An antibody Fv against a gamma carbonic anhydrase family protein

A valine in a loop of the target, a gamma carbonic anhydrase family protein from Thermoproteaceae, sits among aromatic rings from the starting antibody's heavy chain. The rest of the site combines loops rich in charged residues with strands carrying valines and an arginine. All structures and outcomes here come from a computational model and have not been tested by experiment.

The target sequence: MPIVRVGDKVPRIGRNVFIASTAYVIGDVVIGDNVSIWPHAVIRGDEDSIVIGDNSNIQDGAVIHTDVGFPARIGRGVTIGHRAIVHGATVEDEVIIGMGAIVLNGAVIGSGSIVGAGAVVTQGTKIPPNSIVVGVPAKVVRQATDADREYIRNNYQAYLRLARMYMDNGVNL

The starting Fv: VH: QVQLVQSGAEVKKPGASVKVSCKASGYTFTEYFIHWVRQAPGQGLEWMGYIFPGYGVTKYNEKFKGKATMTSDTSASTAYMELSSLRSDDTAVYYCARGIGRHRQMKYWGQGTTVTVSS VL: DIVMTQSPSTLSASVGDRVTITCKASQSLYMLLAWYQQKPGKAPKLLISDADILQSGVPSRFSGSGSGTEFTLTISSLQPDDFATYFCQQRLSQQWTFGQGTKLEIK

Computed backbone of the complex, before any changes:
């Protein structure tokens, strides 16, 4: 059962949401419209709340969790890559969190940014909008270009189409 | 039964400070947020901030940073809110409240504490 | 800060009327909005959590609806006990805000 209540905390799920059968959405979680959640992803809102905005995708094995006082807020059109971790952090609209990246409590990833694969954004770090961010610890290495912004849009749009394909074909992952 | 009982009304002069208490019962004090909300005479509600007593974690509305200090005494199951450098526009009713779950809407409210600041 | 705008500011109605109060937000809240009732000299009382979840002990004549930027509190058949001020409140941002209130008065 991918949607799990914890006491009085019940996930609220928007329209046209795809949730793989091996994923978990637990507790105080609000998921917007057209969100896709892929195999083995875990979204656990039991320490503090989680919001995932419209058109976002949470890829295979990704983890979104929180600590007391550190809710997770994921904007619209966000890609959370394979096995990425977003823990108690804010990811603004139209951001890519690269596969295997880690974003820690209190960090803010500004809109239109790309966090490179395997990067570690340390606690409380504020990344400005339109940033390309890499490394451990993560650092801004350049501004996002128009091509980068288009890449971000193409990515979440591809996942919208992919999720629709799974839902239309009745695929239970 | 969840219950929040606040300290009594206070009359203060400008420049003084006041410490309002909120004694909790009927639940595990360290496991839930305590929010503070003010209401000036004839006005609406303003969220001031919260404390999570178990870890001492606080978050303040930016408007009240430097004005309000939120603390707790876990052995007494009591939250406190101290207002410093009082001005006449700090005259208000101050409420404590406990949420549904950790970060949800405020369900259990104290009776309110009236703080009057006048010269 | 997320601005919450209630309408109307004051509403006059009679016992038995169907009443609606609207709350508009400056950005999408998804479903993260609550409704409170407050009578003079009393603490607010939570009526509706997360847009449409009726709290225990609240009469079934109260209901909430909406999502995104526009939300409605409805009282299907107004009772004498319902004359009060009503506030909406968002919990999407960590800077929680209330609407300015709607005072419901007897006609």
């Amino acid at each position: 059962m991918p949607i799990v209540r914890v006491g009085d905390k019940v996930p609220r799920i928007g329209r046209n949401v795809f949730i793989a059968s091996t994923a978990y959405v637990i507790g105080d979680v609000v998921i917007g419209d057209n969100v896709s959640i892929w195999p083995h992803a875990v979204i656990r809102g039991d320490e503090d709340s989680i919001v995932i905005g419209d058109n976002s995708n949470i890829q295979d094995g990704a983890v979104i969790h929180t600590d007391v006082g550190f809710p997770a807020r994921i904007g619209r059109g966000v890609t959370i890559g394979h096995r990425a971790i977003v823990h108690g952090a804010t990811v603004e609209d139209e951001v890519i969190i690269g596969m295997g990246a880690i974003v820690l409590n209190g960090a803010v990833i500004g809109s239109g940014s790309i966090v490179g694969a395997g990067a570690v954004v340390t606690q409380g770090t504020k990344i400005p909008p339109n940033s390309i961010v890499v490394g451990v610890p993560a650092k801004v290495v350049r501004q996002a270009t128009d091509a980068d912004r288009e890449y971000i849009r193409n990515n979440y749009q591809a996942y919208l189409r992919l999720a629709r394909m799974y839902m239309d074909n009745g695929v239970n992952l | 039964q969840v219950q929040l009982v606040q300290s009594g009304a206070e009359v203060k002069k400008p420049g003084a400070s006041v410490k309002v208490s909120c004694k909790a019962s009927g639940y595990t004090f360290t496991e839930y947020f305590i929010h503070w909300v003010r209401q000036a005479p004839g006005q609406g509600l303003e969220w001031m901030g919260y404390i999570f007593p178990g870890y001492g974690v606080t978050k303040y509305n930016e408007k009240f940073k430097g004005k309000a200090t939120m603390t707790s005494d876990t052995s007494a199951s009591t939250a406190y809110m101290e207002l410093s450098s009082l001005r006449s526009d700090d005259t208000a009713v101050y409420y404590c409240a406990r949420g549904i779950g950790r970060h949800r809407q405020m369900k259990y409210w104290g009776q309110g504490t009236t703080v009057t600041v006048s010269s | 800060d997320i601005v919450m705008t209630q309408s109307p500011s004051t509403l006059s109605a009679s016992v038995g009327d169907r009443v609606t109060i609207t709350c508009k937000a400056s950005q999408s809240l998804y479903m993260l909005l609550a409704w409170y009732q407050q009578k003079p000299g009393k603490a607010p009382k939570l009526l509706i959590s997360d847009a449409d979840i009726l709290q225990s002990g609240v009469p079934s004549r109260f209901s909430g609806s909406g999502s995104g930027t526009e939300f409605t509190l409805t009282i299907s058949s107004l009772q004498p006990d319902d004359f009060a001020t009503y506030f909406c409140q968002q919990r999407l941002s960590q800077q929680w805000t209330f609407g300015q209130g709607t005072k419901l008065e007897i006609k």

Binder residues carry H: or L: for the heavy or light chain, and target residues, such as that loop's Val68, have no prefix. Numbering runs sequentially along each chain. Every mutant is built on the best design so far and compared with it.

With H:Phe52Ile and L:Leu92Lys, computed binding goes down sharply. The phenylalanine lay against Val68 and the leucine against Val51. The mutant cannot be placed reliably on the target, so its contacts are unknown, but removing a ring and putting a charge beside a valine could both weaken hydrophobic packing.

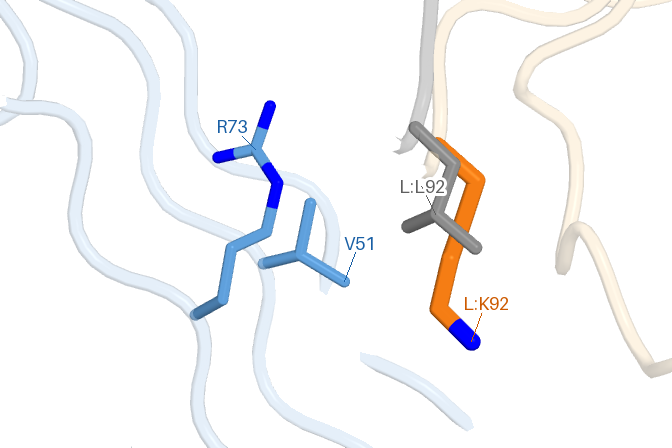
L:Leu92Lys near Val51 and Arg73, with the old side chain gray, the new one orange and target residues blue. In every panel, a dashed line is a polar contact in that particular model; the text goes by what most predictions agree on, which may be fewer bonds.

H:Arg102His with L:Tyr30His sends computed binding far down. The CDR-H3 arginine formed a salt bridge with Glu47 and touched Val68, while the CDR-L1 tyrosine covered Val30, Val51 and nearby glycines. No dependable binding geometry emerges. Histidine, smaller and mostly neutral, may fill neither role.

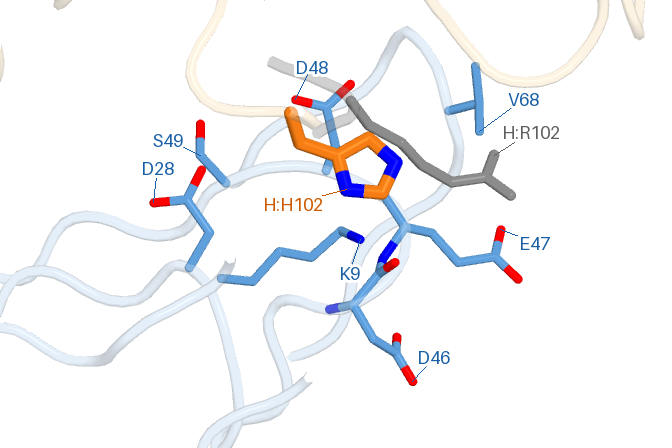
H:Arg102His with target residues including Glu47, Asp48 and Val68.

Combining H:Arg102Asn, H:Arg104Leu and L:Gln94Trp brings computed binding down steeply. H:Arg104 had no stable contact, and L:Gln94 rested on Pro71. The new arrangement is uncertain, though losing positive charges, including the partner of Glu47, plausibly hurts near acidic loops.

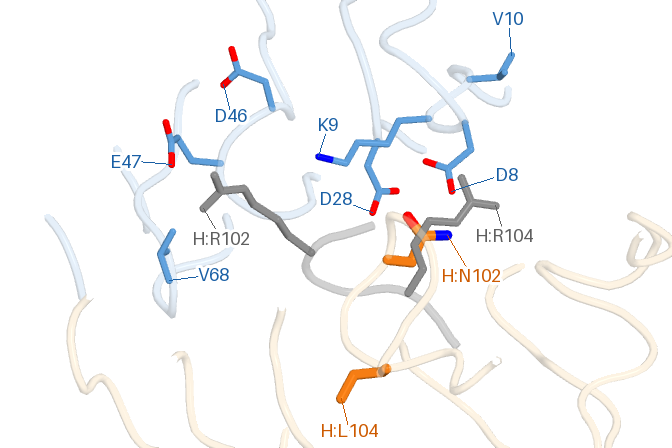
H:Arg102Asn and H:Arg104Leu, overlaid on the earlier design's pose, near Asp8, Asp28 and Glu47.

For H:Tyr55Phe, H:Ile100Asn and L:Leu92Trp, computed binding goes down a long way. H:Phe55 still meets Val68, and H:Asn100 still grazes Asp8. The tryptophan keeps the Val51 contact and the backbone hydrogen bond to Arg73, and adds packing against that arginine. Contacts are also gained elsewhere, so they do not explain the loss.

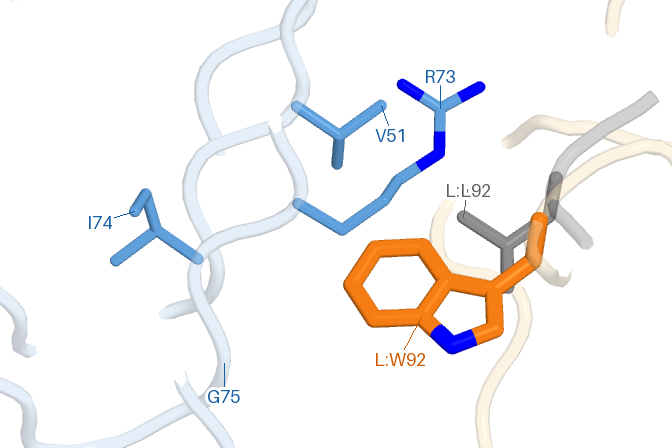
L:Leu92Trp beside Val51, Arg73, Ile74 and Gly75.

When H:Arg102His is paired with L:Leu32Trp, computed binding goes down sharply. The mutant replaces the arginine that bridged to Glu47 and puts a bulky ring where leucine met Val30. Lost charge or crowding could be responsible, but the model offers no trustworthy complex to inspect.

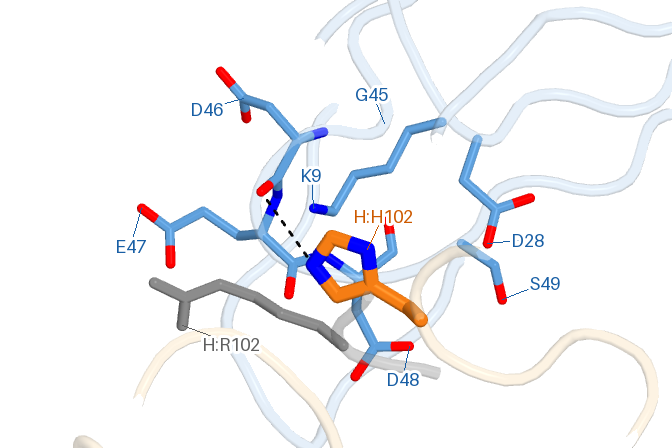
H:Arg102His with target residues including Asp46, Glu47 and Asp48.

H:Ile100Leu, H:Met106Leu and L:Gln94Glu leave computed binding about level. The heavy-chain positions have little or no contact before or after, and the glutamate lets go of Pro71, suggesting that this contact matters little. The starting design remains the best so far.

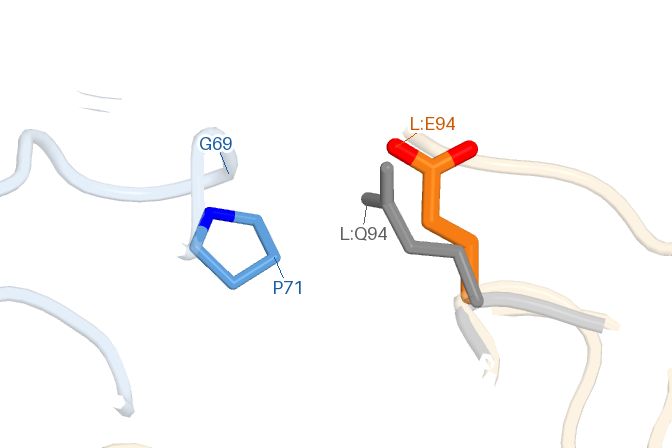
L:Gln94Glu near Gly69 and Pro71.

With H:Arg102Lys and L:Leu92Phe, computed binding goes up, and both mutations are carried forward. Lysine preserves the Glu47 salt bridge and the Val68 contact. In CDR-L3, phenylalanine retains Val51 and the backbone hydrogen bond while also lying against Arg73. Aromatic rings pair well with arginine, but tryptophan made the same contacts in a poor mutant, so the gain cannot be assigned to either mutation.

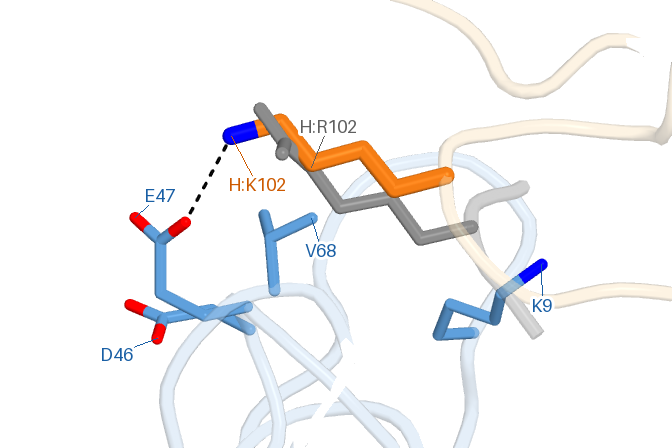
H:Arg102Lys among Lys9, Asp46, Glu47 and Val68.

Adding H:Phe33Val, H:Phe52Tyr and H:His103Asn moves computed binding up, and this becomes the best design so far. The tyrosine keeps a ring on Val68, although the small valine hardly reaches it and H:Tyr55 loses contact. Position 103 trades Lys9 packing and an Asp28 hydrogen bond for a hydrogen bond to Asp48. Salt bridges appear from H:Arg104 to Asp8 and from L:Asp50 to Lys9. These polar gains may outweigh the thinner packing and the new proximity of L:Arg91 to the similarly charged Lys9.

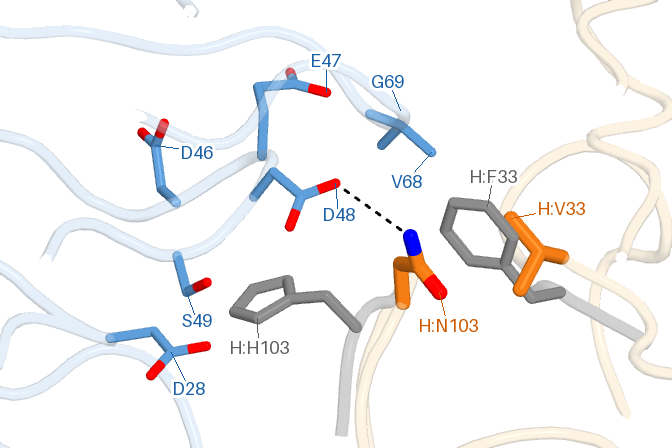
H:His103Asn and H:Phe33Val with target residues including Asp28, Asp48 and Val68.

H:Tyr52Phe with H:Asn103Asp takes computed binding far down. The ring still meets Val68, but the aspartate leaves Asp48 for a salt bridge with Lys9, and H:Lys102 slips off Val68. A negative charge probably sits poorly beside the acidic run from Asp46 to Asp48, though the missing hydroxyl may also matter.

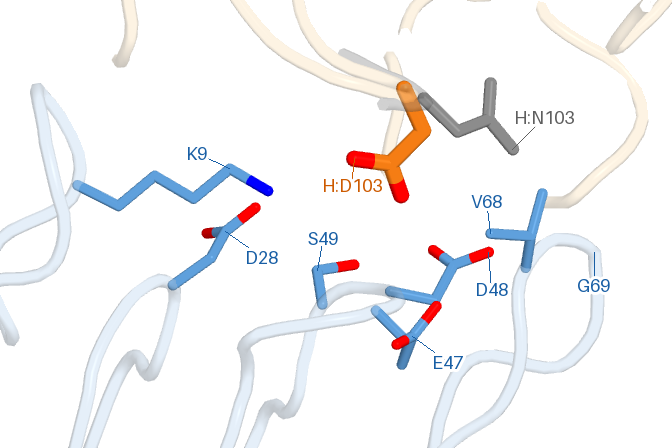
H:Asn103Asp with target residues including Lys9, Glu47 and Asp48.

After H:Val33Thr, L:Asp50Tyr and L:Ile53Pro, computed binding goes down. The threonine and proline, like their predecessors, only brush the target. The tyrosine keeps a backbone hydrogen bond to Arg12 but loses the Lys9 salt bridge. The bridge from L:Asp52 to Arg12 also disappears, and H:Arg104 switches from Asp8 to Asp28. CDR-L2 seems to benefit from acids facing this basic patch.

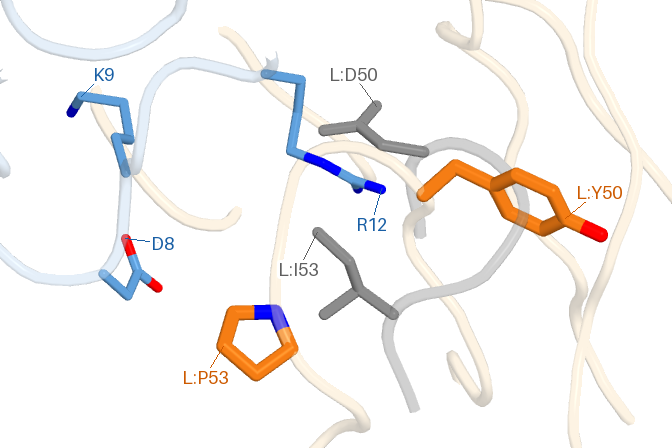
L:Asp50Tyr and L:Ile53Pro near Asp8, Lys9 and Arg12.

H:Lys102Arg and H:Asn103His restore the starting residues at these positions, and computed binding goes down steeply. Arginine keeps the Glu47 and Val68 contacts, and histidine still hydrogen-bonds to Asp48 while adding some packing there. Nothing in these contacts accounts for the drop.

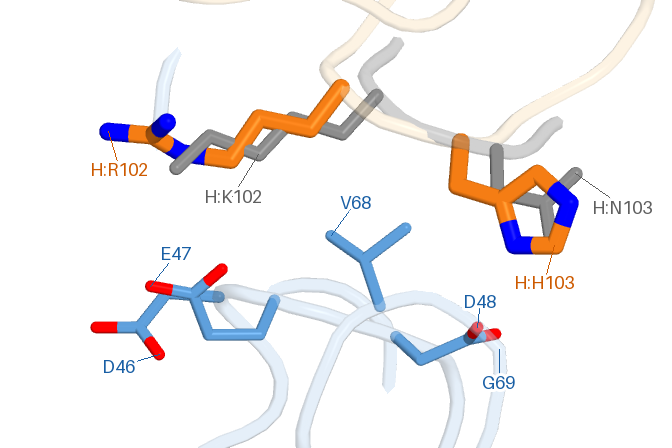
H:Lys102Arg and H:Asn103His with target residues including Glu47, Asp48 and Val68.

In the mutant with H:Lys59Asp, H:Asn103Leu and L:Asp52Tyr, computed binding goes down sharply. Each mutation removes a polar link. The aspartate loses the lysine's hydrogen bond to the Gly69 backbone, leucine touches Asp48 without bonding to it, and tyrosine gives up the Arg12 salt bridge. Their separate costs are unknown.

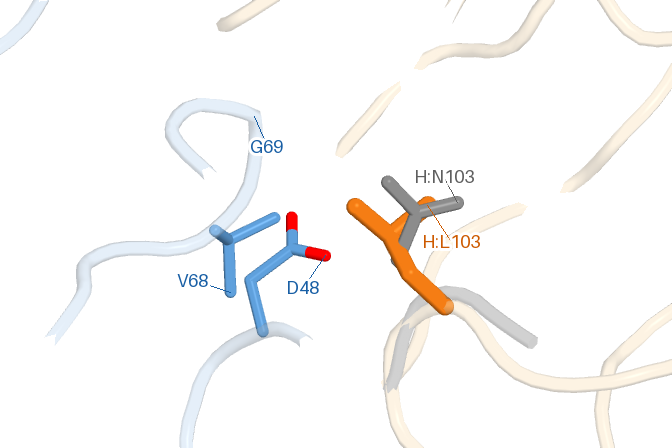
H:Asn103Leu beside Asp48, Val68 and Gly69.

H:Lys59Arg, L:Asp52Gln and L:Phe92Asp drive computed binding far down. Arginine retains the hydrogen bond to Gly69, but glutamine loses Arg12. L:Asp92 gains a salt bridge to Arg73 while giving up the ring's packing against it and Val51. The new charge pair apparently cannot repay these losses.

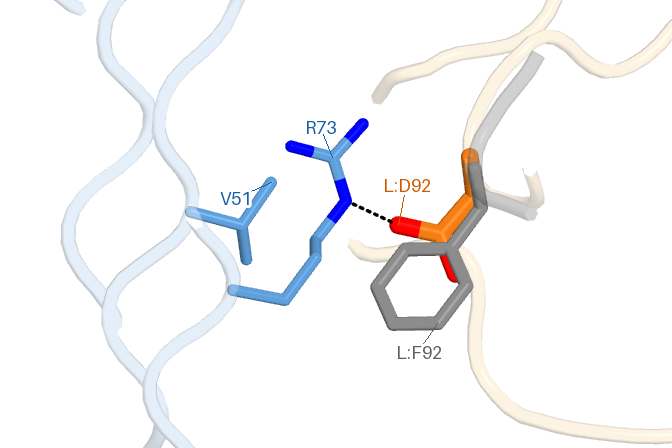
L:Phe92Asp next to Val51 and Arg73.

With H:Asn103Leu and L:Arg91Ser, computed binding goes down. Leucine replaces the Asp48 hydrogen bond with packing against Asp48 and Val68. The short serine loses both the Asp28 salt bridge and the backbone hydrogen bond to Arg73. Lost polar pairing is a likely cause, even though a repulsion with Lys9 is relieved.

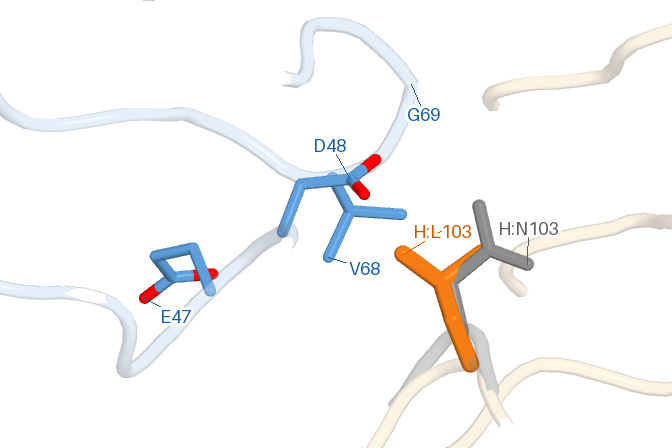
H:Asn103Leu near Glu47, Asp48, Val68 and Gly69.

H:Gly54Lys and H:Thr58Ile bring computed binding up, and both are kept. Neither CDR-H2 position holds a stable target contact before or after, so the contacts give no explanation. An indirect effect on loop shape is possible.

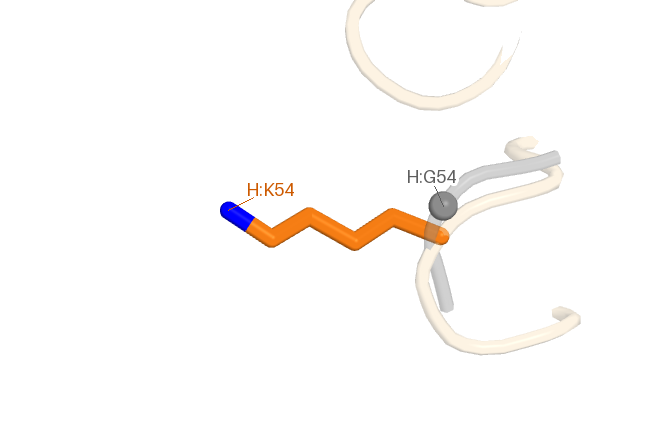
H:Gly54Lys, with no target residue close enough to be drawn.

After L:Met31Pro and L:Ile53Thr, computed binding is essentially unchanged, and the mutations are not kept. Proline maintains the methionine's contact with Val30 and adds Arg12, while threonine stays at the fringe, as isoleucine did. Both positions appear to tolerate these changes.

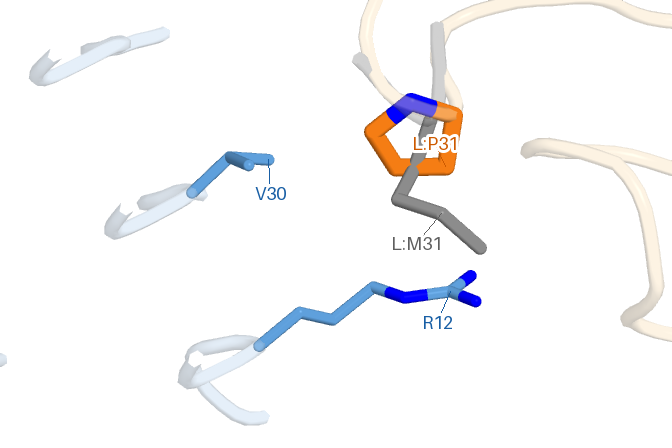
L:Met31Pro beside Arg12 and Val30.

The best design overall carries H:Phe33Val, H:Phe52Tyr, H:Gly54Lys, H:Thr58Ile, H:Arg102Lys, H:His103Asn and L:Leu92Phe. Its computed binding is far above that of the start, and its interface is predicted with confidence.

Its sequence: VH: QVQLVQSGAEVKKPGASVKVSCKASGYTFTEYVIHWVRQAPGQGLEWMGYIYPKYGVIKYNEKFKGKATMTSDTSASTAYMELSSLRSDDTAVYYCARGIGKNRQMKYWGQGTTVTVSS VL: DIVMTQSPSTLSASVGDRVTITCKASQSLYMLLAWYQQKPGKAPKLLISDADILQSGVPSRFSGSGSGTEFTLTISSLQPDDFATYFCQQRFSQQWTFGQGTKLEIK

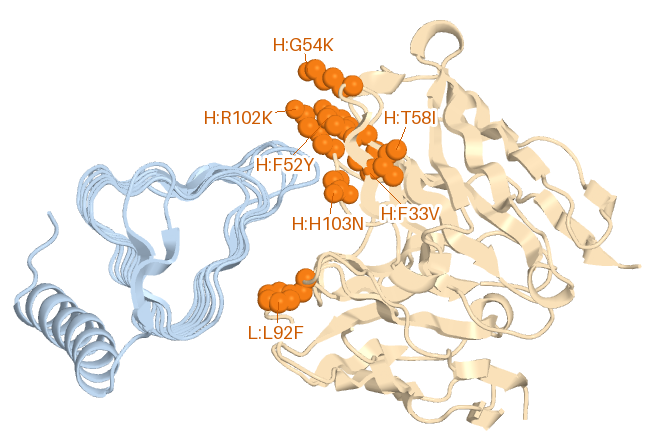
The whole final complex, with the target pale blue, the binder pale orange and side chains that differ from the start as orange spheres.

Because mutations always came in groups, preferences at single positions are inferences. For packing, the predictions favor aromatic rings against the target's valines: H:Tyr52 on Val68, L:Tyr30 across Val30 and Val51, and L:Phe92 on Val51 and Arg73. In CDR-H3, they favor lysine at H:102 for Glu47, a small neutral amide at H:103 for Asp48, and arginine at H:104 for Asp8. They also favor keeping L:Asp50 and L:Asp52 opposite Lys9 and Arg12, L:Arg91 opposite Asp28, and H:Lys59 on the Gly69 backbone.

The predictions disfavor mutants with a charge or tryptophan at L:92, a neutral residue at H:102, an acid or leucine at H:103, or the CDR-L2 acids removed. Positions L:31 and L:94 look more forgiving. Overall, they favor a binder that covers the valines while keeping the charged loops paired, and an added contact alone is no assurance that computed binding goes up.